# Reshaping a nanobody against Limnobacter thermostable hemolysin

The target was thermostable hemolysin from Limnobacter, possibly a single domain of it.

Target sequence: MKPFQYHTRQQPTGSLPVIQEPCAEAKIRQFIADTFQHHYGATIESYCDRLIGVCSPQGSMLAAAGYNLAEDGPLFLEQYLDMPLEQQIQQQLGLEIARSEIAEVGNLAALQAGGARMLIEMMTQRLHQEGRRWVAFTATKSLINSFHRMGLSPVILAPAKPERVKNPKAWGSYYQQNPHVAIGDIQLGHARLGGQQ

Starting nanobody: EVQLVESGGGLVQAGGSLRLSCAASGSDTDPVYSRWYRQAPGKQRELVASIWRSGFINYVDSVKGRFTISRDNAENTLYLQMNSLKPEDTAVYYCWDFYLDGGRRKYWGQGTQVTVSS

Predicted structure:
Amino acid sequence: MKPFQYHTRQQPTGSLPVIQEPCAEAKIRQFIADTFQHHYGATIESYCDRLIGVCSPQGSMLAAAGYNLAEDGPLFLEQYLDMPLEQQIQQQLGLEIARSEIAEVGNLAALQAGGARMLIEMMTQRLHQEGRRWVAFTATKSLINSFHRMGLSPVILAPAKPERVKNPKAWGSYYQQNPHVAIGDIQLGHARLGGQQ
Amino acid sequence: EVQLVESGGGLVQAGGSLRLSCAASGSDTDPVYSRWYRQAPGKQRELVASIWRSGFINYVDSVKGRFTISRDNAENTLYLQMNSLKPEDTAVYYCWDFYLDGGRRKYWGQGTQVTVSS
Repeated sequence: MKPFQYHTRQQPTGSLPVIQEPCAEAKIRQFIADTFQHHYGATIESYCDRLIGVCSPQGSMLAAAGYNLAEDGPLFLEQYLDMPLEQQIQQQLGLEIARSEIAEVGNLAALQAGGARMLIEMMTQRLHQEGRRWVAFTATKSLINSFHRMGLSPVILAPAKPERVKNPKAWGSYYQQNPHVAIGDIQLGHARLGGQQ
Repeated sequence: EVQLVESGGGLVQAGGSLRLSCAASGSDTDPVYSRWYRQAPGKQRELVASIWRSGFINYVDSVKGRFTISRDNAENTLYLQMNSLKPEDTAVYYCWDFYLDGGRRKYWGQGTQVTVSS
């Protein structure tokens, strides 16, 4: 999968945009791997089907993430659940949704908080443009708090327990952060992030 | 790499039973999700049943109560027990496995013919 890269803070006049040129997938993969190794001592064993990188105008990568479409098959985070994600959502929230409405975001890597916010805004806009209604992800409390500071209120569905994955050692210290499976409403997120700007 | 080989198809009279098997061979044969599909002549391939590694199972309405999907992890084999067979069940049956290790990898079997005569 080739990375998608579309992000601009360009104003109509007087400023240069943050230009995101297509990044080579190998660069995106390496950035994700280096970031996870640095933060968790983790080794990346799989990447999402689609990878996106955010670069500075000088070409330095600031953040990267991947996403999977639920209509294409099982999501990585569904290993933490006892049923398909749409069934978990139906039982917990009373919502009947199709897998075509759901995207999973994973492999989230950023050098600093500004990059993470930029990536979240870009991913929300990208998924909204693709017509996805729900984003699913695995998040630590720190990431959940970041969503709250951005005016977003993800719904927690389940703990992401290490015994649910095949090789939890590859994740280093990640599970010590007590991650949880969460979902967000992309339409609400897009309105709050893009409509306010 | 994984190879899937179906067996157990054949000709059976309406009301009868068959058990399909799908043997997985190769390295790392621990799928997170397995399915049986079928394709009748002139029709699109359709889902029949699915089983998650967790044990969660789904069936299409037309086979509920008649078909049972199961997996023997020790033998790396997916099964479909088909009871109370009807002529409408006539199709080529395919197994399908999905793996999350080493990327999101999907494998199809070659198919096995099931023919239900009245």

The site centred on the target loop carrying Gly73 and Pro74 and the adjoining helical residues Phe76, Glu78 and Gln79. Around them lay Met83 and Pro84, an acidic stretch from Glu45 to Asp49, and Lys166.

All structures, and whether each change raised or lowered binding, were computed and never checked experimentally. Numbering is sequential along each chain rather than by an antibody scheme. Substituted residues are always the binder's, and their contact partners the target's.

## F98N

In CDR3, F98N replaced a ring lying against target Gly73 and Pro74. Predicted affinity decreased sharply, and no reliable pose emerged. A small amide probably could not replace that broad nonpolar face.

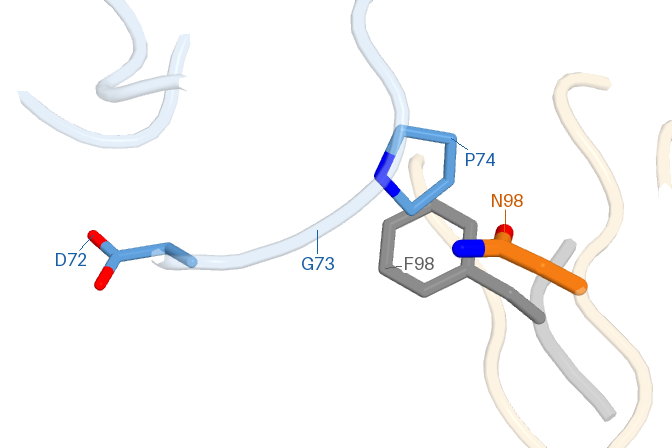
F98N beside target Gly73 and Pro74, with the old side chain gray, the new one orange and target residues blue. Dashes in these pictures mark polar contacts in a single prediction; the discussion ignores those that don't recur across predictions.

## F98L + G103S

F98L removed the same ring, while G103S changed a glycine grazing target Glu45 and Ser46. The pair was predicted to be very harmful, leaving the placement uncertain. Hydrophobicity alone may not suffice at 98, though the serine could share the blame.

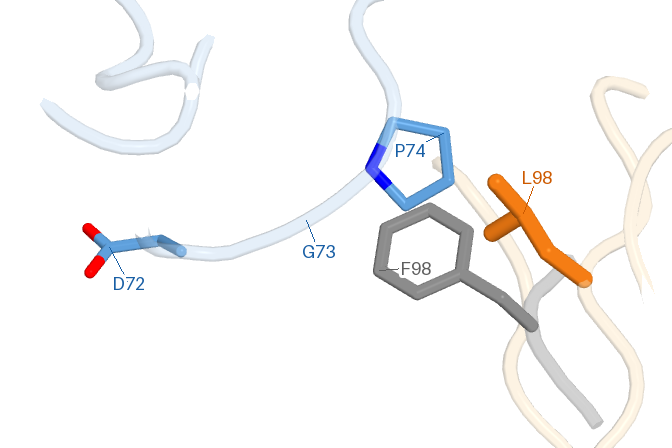
F98L beside target Asp72, Gly73 and Pro74.

## V32Y + Y33E

Both old CDR1 residues touched target Pro74, and Val32 also met Gln79. With V32Y + Y33E, predicted affinity increased, and this became the parent sequence. Both positions kept their contacts, while Tyr32 added packing against target Glu78 and a hydrogen bond to its backbone. That reach may have helped, but neither substitution was tested alone.

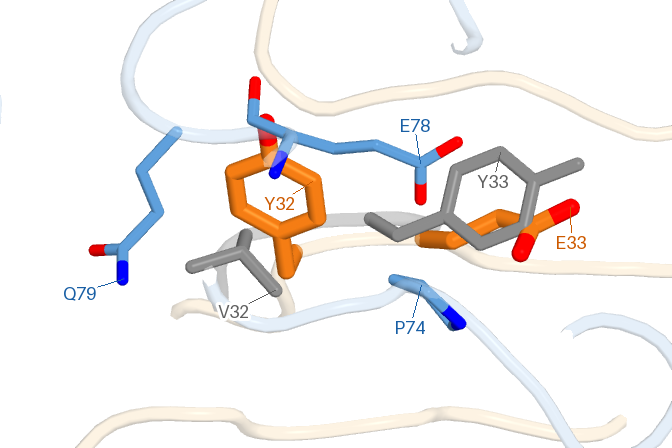
V32Y + Y33E near target Pro74, Glu78 and Gln79.

## Y32W + F98Y + D101S + R104S

This variant enlarged the binder's two rings at 32 and 98, both on target Pro74, and removed two salt bridges, from Asp101 to target Lys166 and from Arg104 to target Asp49. The predicted effect was strongly negative. Without a dependable pose, crowding could not be distinguished from lost charge pairing.

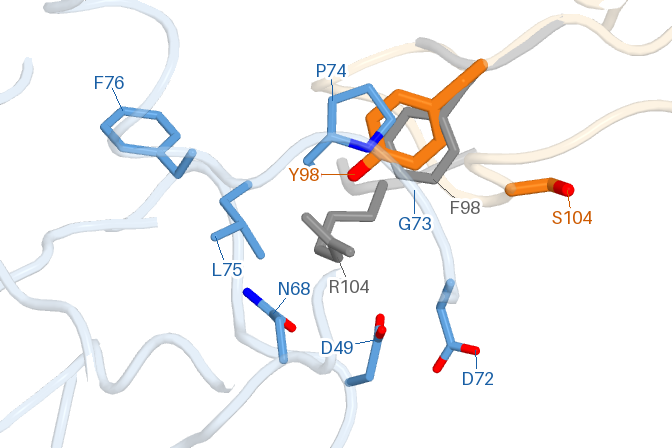
R104S and F98Y laid onto the earlier pose, near target Asp49, Asn68 and Pro74.

## W96M + F98L + L100M + R104F

Within CDR3, Trp96 had skimmed target Pro74, Phe98 had covered it, Leu100 had met Phe76 and Gln79, and Arg104 had paired with Asp49. Predicted affinity was far lower after their replacement, with no convincing complex. Keeping the loop hydrophobic apparently did not compensate for altering its shape and charge.

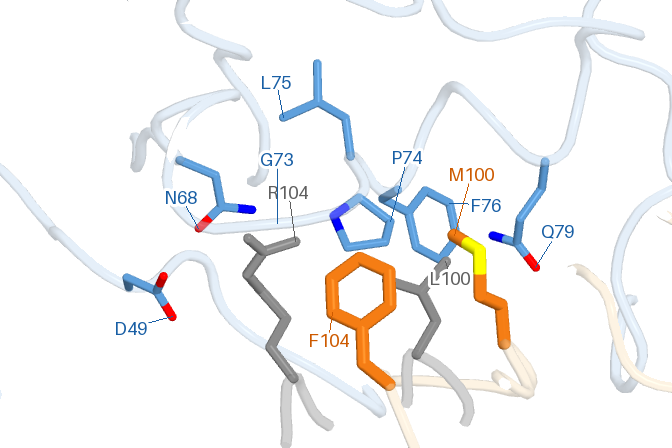
R104F and L100M near target Asp49, Phe76 and Gln79.

## F98H + R104H

Histidines replaced Phe98, on target Gly73 and Pro74, and Arg104, which bonded to Asp49, Asn68 and the Pro74 backbone. Predicted affinity decreased steeply, and the pose was unresolved. Histidine is more polar than phenylalanine and shorter than arginine, so it may have imitated neither.

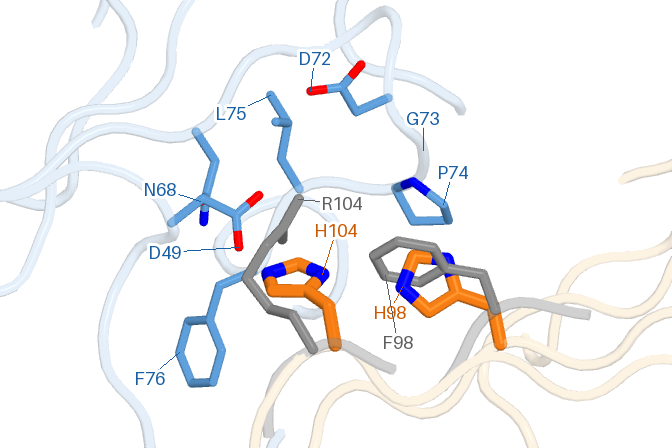
F98H + R104H near target Asp49, Asn68 and Pro74.

## F98R

F98R exchanged the ring on target Gly73 and Pro74 for a flexible cation. This was predicted to be severely harmful. No trustworthy pose remained, plausibly because that surface favors a flat, uncharged partner.

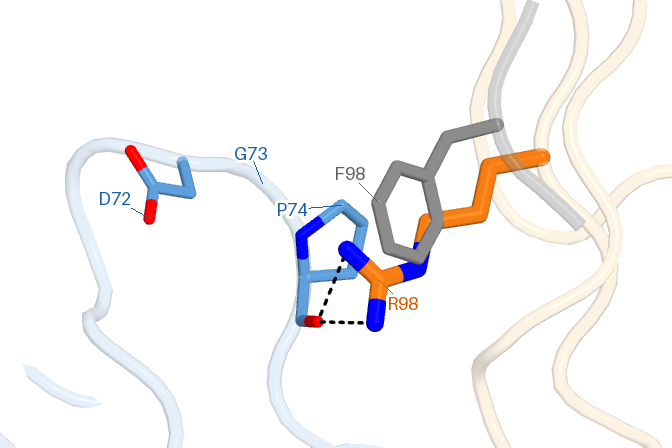
F98R beside target Asp72, Gly73 and Pro74.

## F56R + F98P + G102D + R104N

Here Phe98 and Arg104 changed along with CDR2's Phe56, which rested on target Pro84 and Gln87, and Gly102, which brushed Glu45. The variant had much lower predicted affinity and could not be placed reliably. Lost aromatic packing, a proline-distorted backbone or repulsion from the acidic stretch could each have contributed.

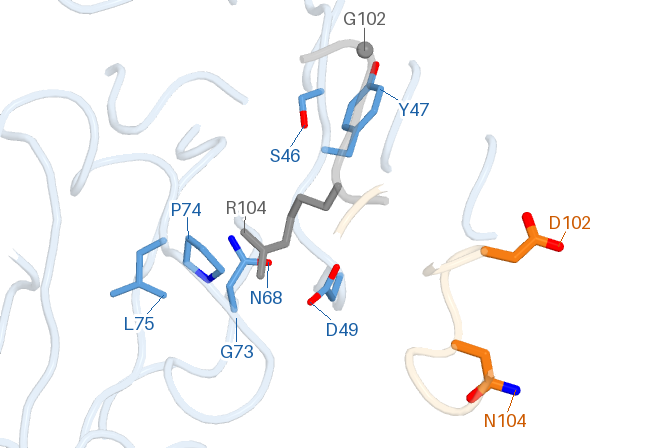
R104N and G102D laid onto the earlier pose, near target Ser46, Tyr47 and Asp49.

## Y32T + R104S

Y32T shortened the side chain spanning target Pro74, Glu78 and Gln79, and R104S removed the partner of Asp49. Together they were predicted to be harmless, but were not carried forward. Thr32 retained only Pro74, and Ser104 scarcely reached Asp49. New contacts, from binder Ser54 to target Asp82 and binder Leu100 to target Leu75, may have compensated.

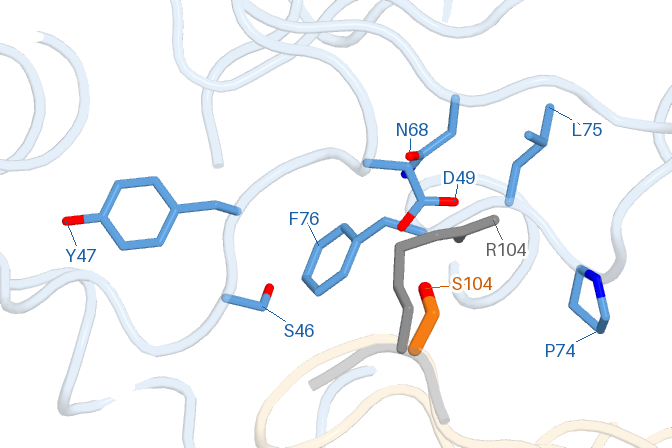
R104S near target Asp49, Asn68 and Pro74.

## W52R

In CDR2, Trp52 lay against target Pro74, Glu78, Pro84 and Arg99. W52R increased predicted affinity greatly and entered the parent sequence. Arg52 kept the Pro84 contact and formed a salt bridge with Glu78, which probably outweighed repulsion from nearby Arg99. Elsewhere, binder Leu100 reached target Leu75, and binder Gly103 made a backbone hydrogen bond with target Glu45.

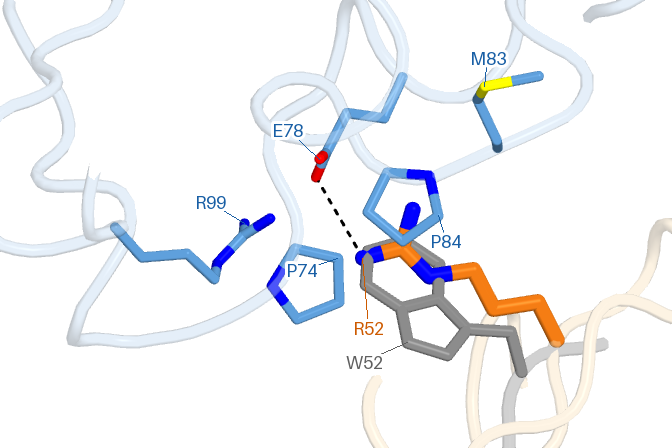
W52R among target Glu78, Pro84 and Arg99.

## R52H + R53S

R52H + R53S replaced the arginine paired with target Glu78 and its neighbor, which leaned on Lys166. The predicted effect was large and negative. His52 held only Pro84, Ser53 had no stable partner, and binder Asp30 lost a salt bridge to target Lys166. Losing the Glu78 pairing seems the likeliest cause.

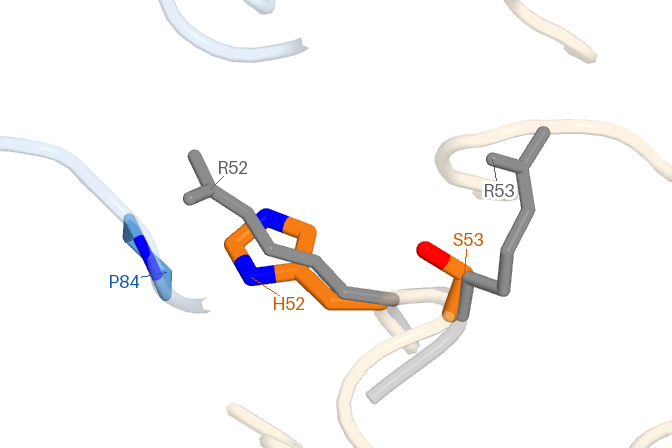
R52H + R53S near target Pro84, with the old binder laid onto the new pose.

## D28I + T29S + Y32F + S54Q

Of these four binder residues, only Tyr32 was well engaged, including its bond to the target Glu78 backbone. Asp28 grazed Lys166, Ser54 grazed Asp82, and Thr29 had no lasting contact. The combination was predicted to be helpful and became the parent sequence.

Phe32 packed against target Pro74, Glu78 and Gln79, suggesting that the hydroxyl was dispensable, while the other replacements made marginal contact at most. Binder Arg53 gained a hydrogen bond to target Gln79, and binder Gly103 switched its backbone bond from target Glu45 to Ser46. No single substitution can take the credit.

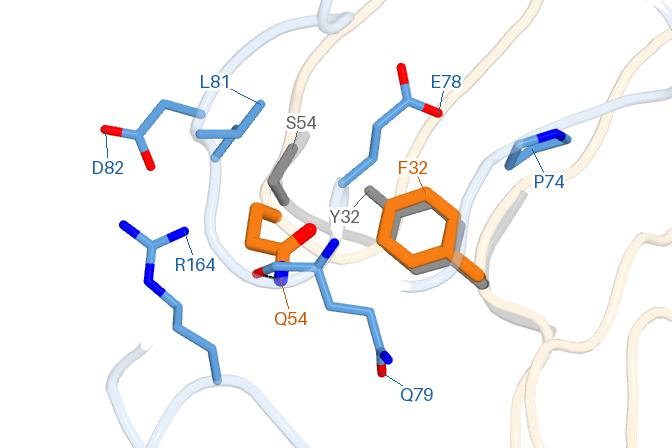
Y32F and S54Q near target Pro74, Glu78, Gln79 and Asp82.

## R35V + G103F

R35V altered a CDR1 residue at the fringe of target Pro74, and G103F the glycine bonded to Ser46. Predicted affinity was lower. Phe103 found target Arg29 and Tyr47 but gave up the Ser46 bond, Val35 made no steady contact, and binder Lys106 lost its bond to the target Asp72 backbone. The added packing apparently did not repay those losses.

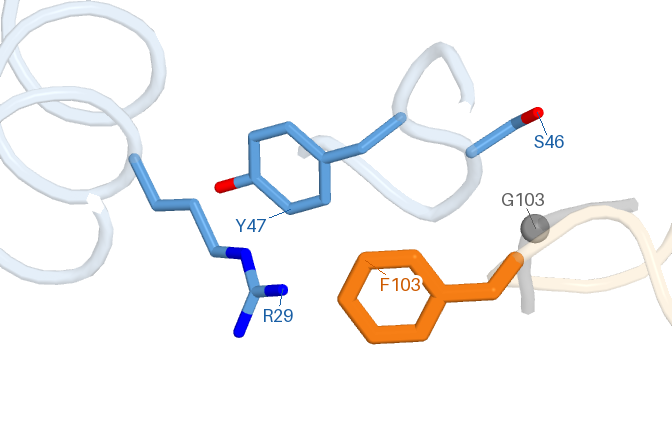
G103F beside target Arg29, Ser46 and Tyr47.

## D30Q + E33V + L100A + G102A

Before these substitutions, Leu100 nestled against target Leu75, Phe76 and Gln79, Gly102 bonded to the Glu45 backbone, Glu33 touched Pro74, and Asp30 skimmed Lys166. A large decrease in predicted affinity followed, with no credible pose. Truncating the leucine may have left a gap, although the other changes could also have mattered.

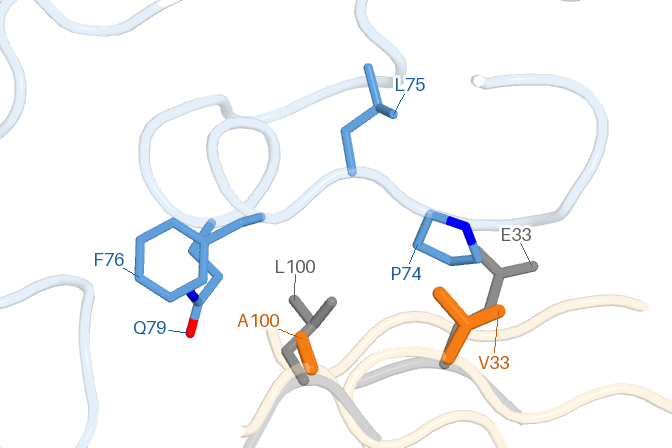
L100A and E33V laid onto the earlier pose, near target Pro74, Leu75, Phe76 and Gln79.

## R53S

R53S alone removed a hydrogen bond to target Gln79 and packing against Lys166. Predicted affinity was essentially unchanged, and the parent sequence stayed. Ser53 made no persistent contact, so these interactions looked expendable, pointing to R52H as the problem in the earlier pair.

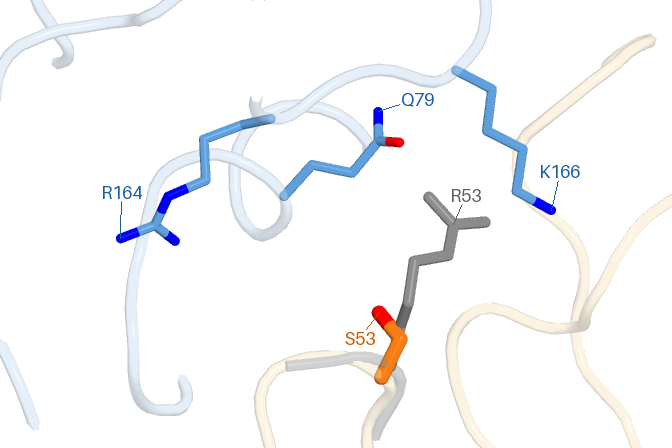
R53S near target Gln79, Arg164 and Lys166.

## E33F + L100I

E33F changed a residue on target Pro74, and L100I reshaped the one on Leu75, Phe76 and Gln79. This variant's predicted affinity was much lower. Phe33 still touched Pro74, but Ile100 lost Leu75, and the backbone bonds from binder positions 100 and 103 to target Ser46 disappeared. Branching nearer the backbone may have displaced CDR3, though an effect of Phe33 cannot be excluded.

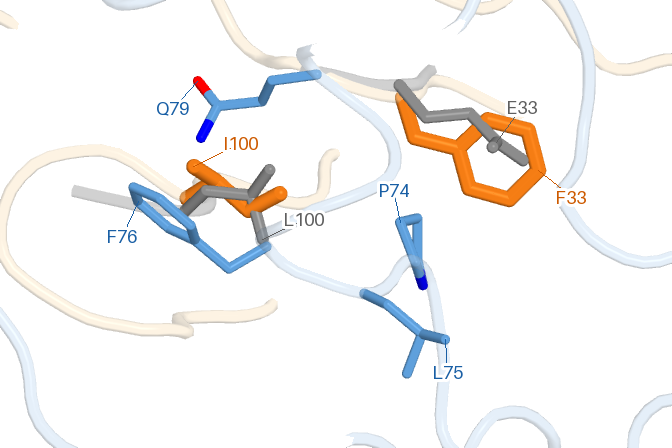
E33F + L100I near target Pro74, Leu75, Phe76 and Gln79.

## R53S + F98Y

R53S again removed the contacts with target Gln79 and Lys166, while F98Y added a hydroxyl to the ring on Gly73 and Pro74. The predicted effect was negative. Tyr98 kept its packing and bonded to the Pro74 backbone, but binder Gly103 and Lys106 lost their bonds to target Ser46 and Asp72. Since R53S alone was neutral, the hydroxyl probably unsettled the loop.

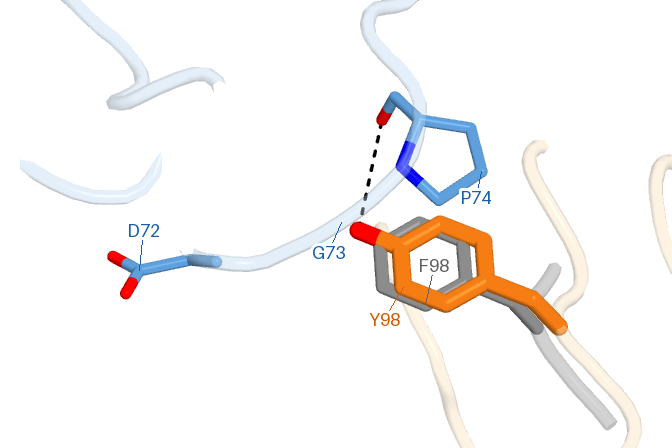
F98Y beside target Asp72, Gly73 and Pro74.

## R53I + F56G + F98Y + G102P

F98Y was combined with changes to Arg53, on target Gln79 and Lys166, to Phe56, on Met83, Pro84 and Gln87, and to Gly102, bonded to Glu45. The set was predicted to be highly harmful, and no pose was well defined. Stripping away the CDR2 ring and stiffening CDR3 may have compounded the tyrosine's cost.

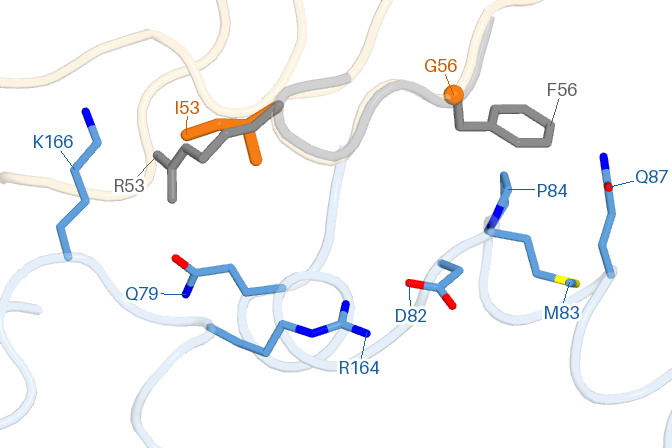
R53I and F56G laid onto the earlier pose, near target Gln79, Met83, Pro84 and Lys166.

## The resulting design

The best design came from the D28I + T29S + Y32F + S54Q variant. Relative to the start it carried D28I + T29S + V32F + Y33E + W52R + S54Q, with far higher predicted affinity and a confidently modelled interface.

Final sequence: EVQLVESGGGLVQAGGSLRLSCAASGSISDPFESRWYRQAPGKQRELVASIRRQGFINYVDSVKGRFTISRDNAENTLYLQMNSLKPEDTAVYYCWDFYLDGGRRKYWGQGTQVTVSS

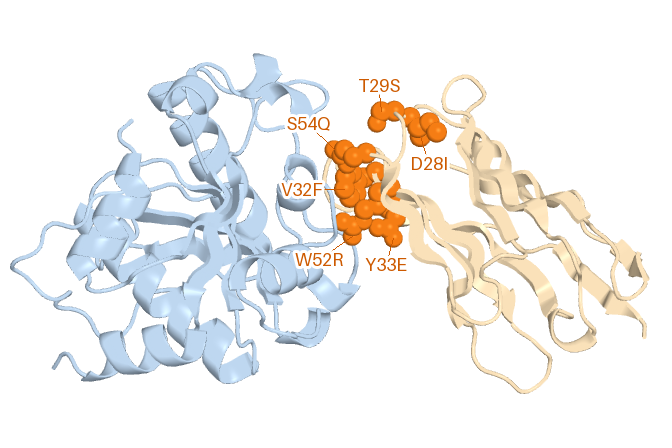
The final complex, with the target pale blue, the binder pale orange and side chains differing from the start as orange spheres.

## What this target wants

The predictions most clearly favor arginine at binder position 52, paired with target Glu78, and phenylalanine at 98, against target Gly73 and Pro74. Combined substitutions give weaker support to phenylalanine at 32 and glutamate at 33 around Pro74, phenylalanine at 56 over Pro84, leucine at 100 against Leu75 and Phe76, and glycines at 102 and 103, whose backbones meet Glu45 and Ser46. Binder Arg53 appeared replaceable, as did Arg104 in one combination.

The predictions argue against replacing binder Phe98, even with tyrosine, against giving up the charge at 52, and against adding CDR3 contacts at the expense of that loop's existing hydrogen bonds to the target.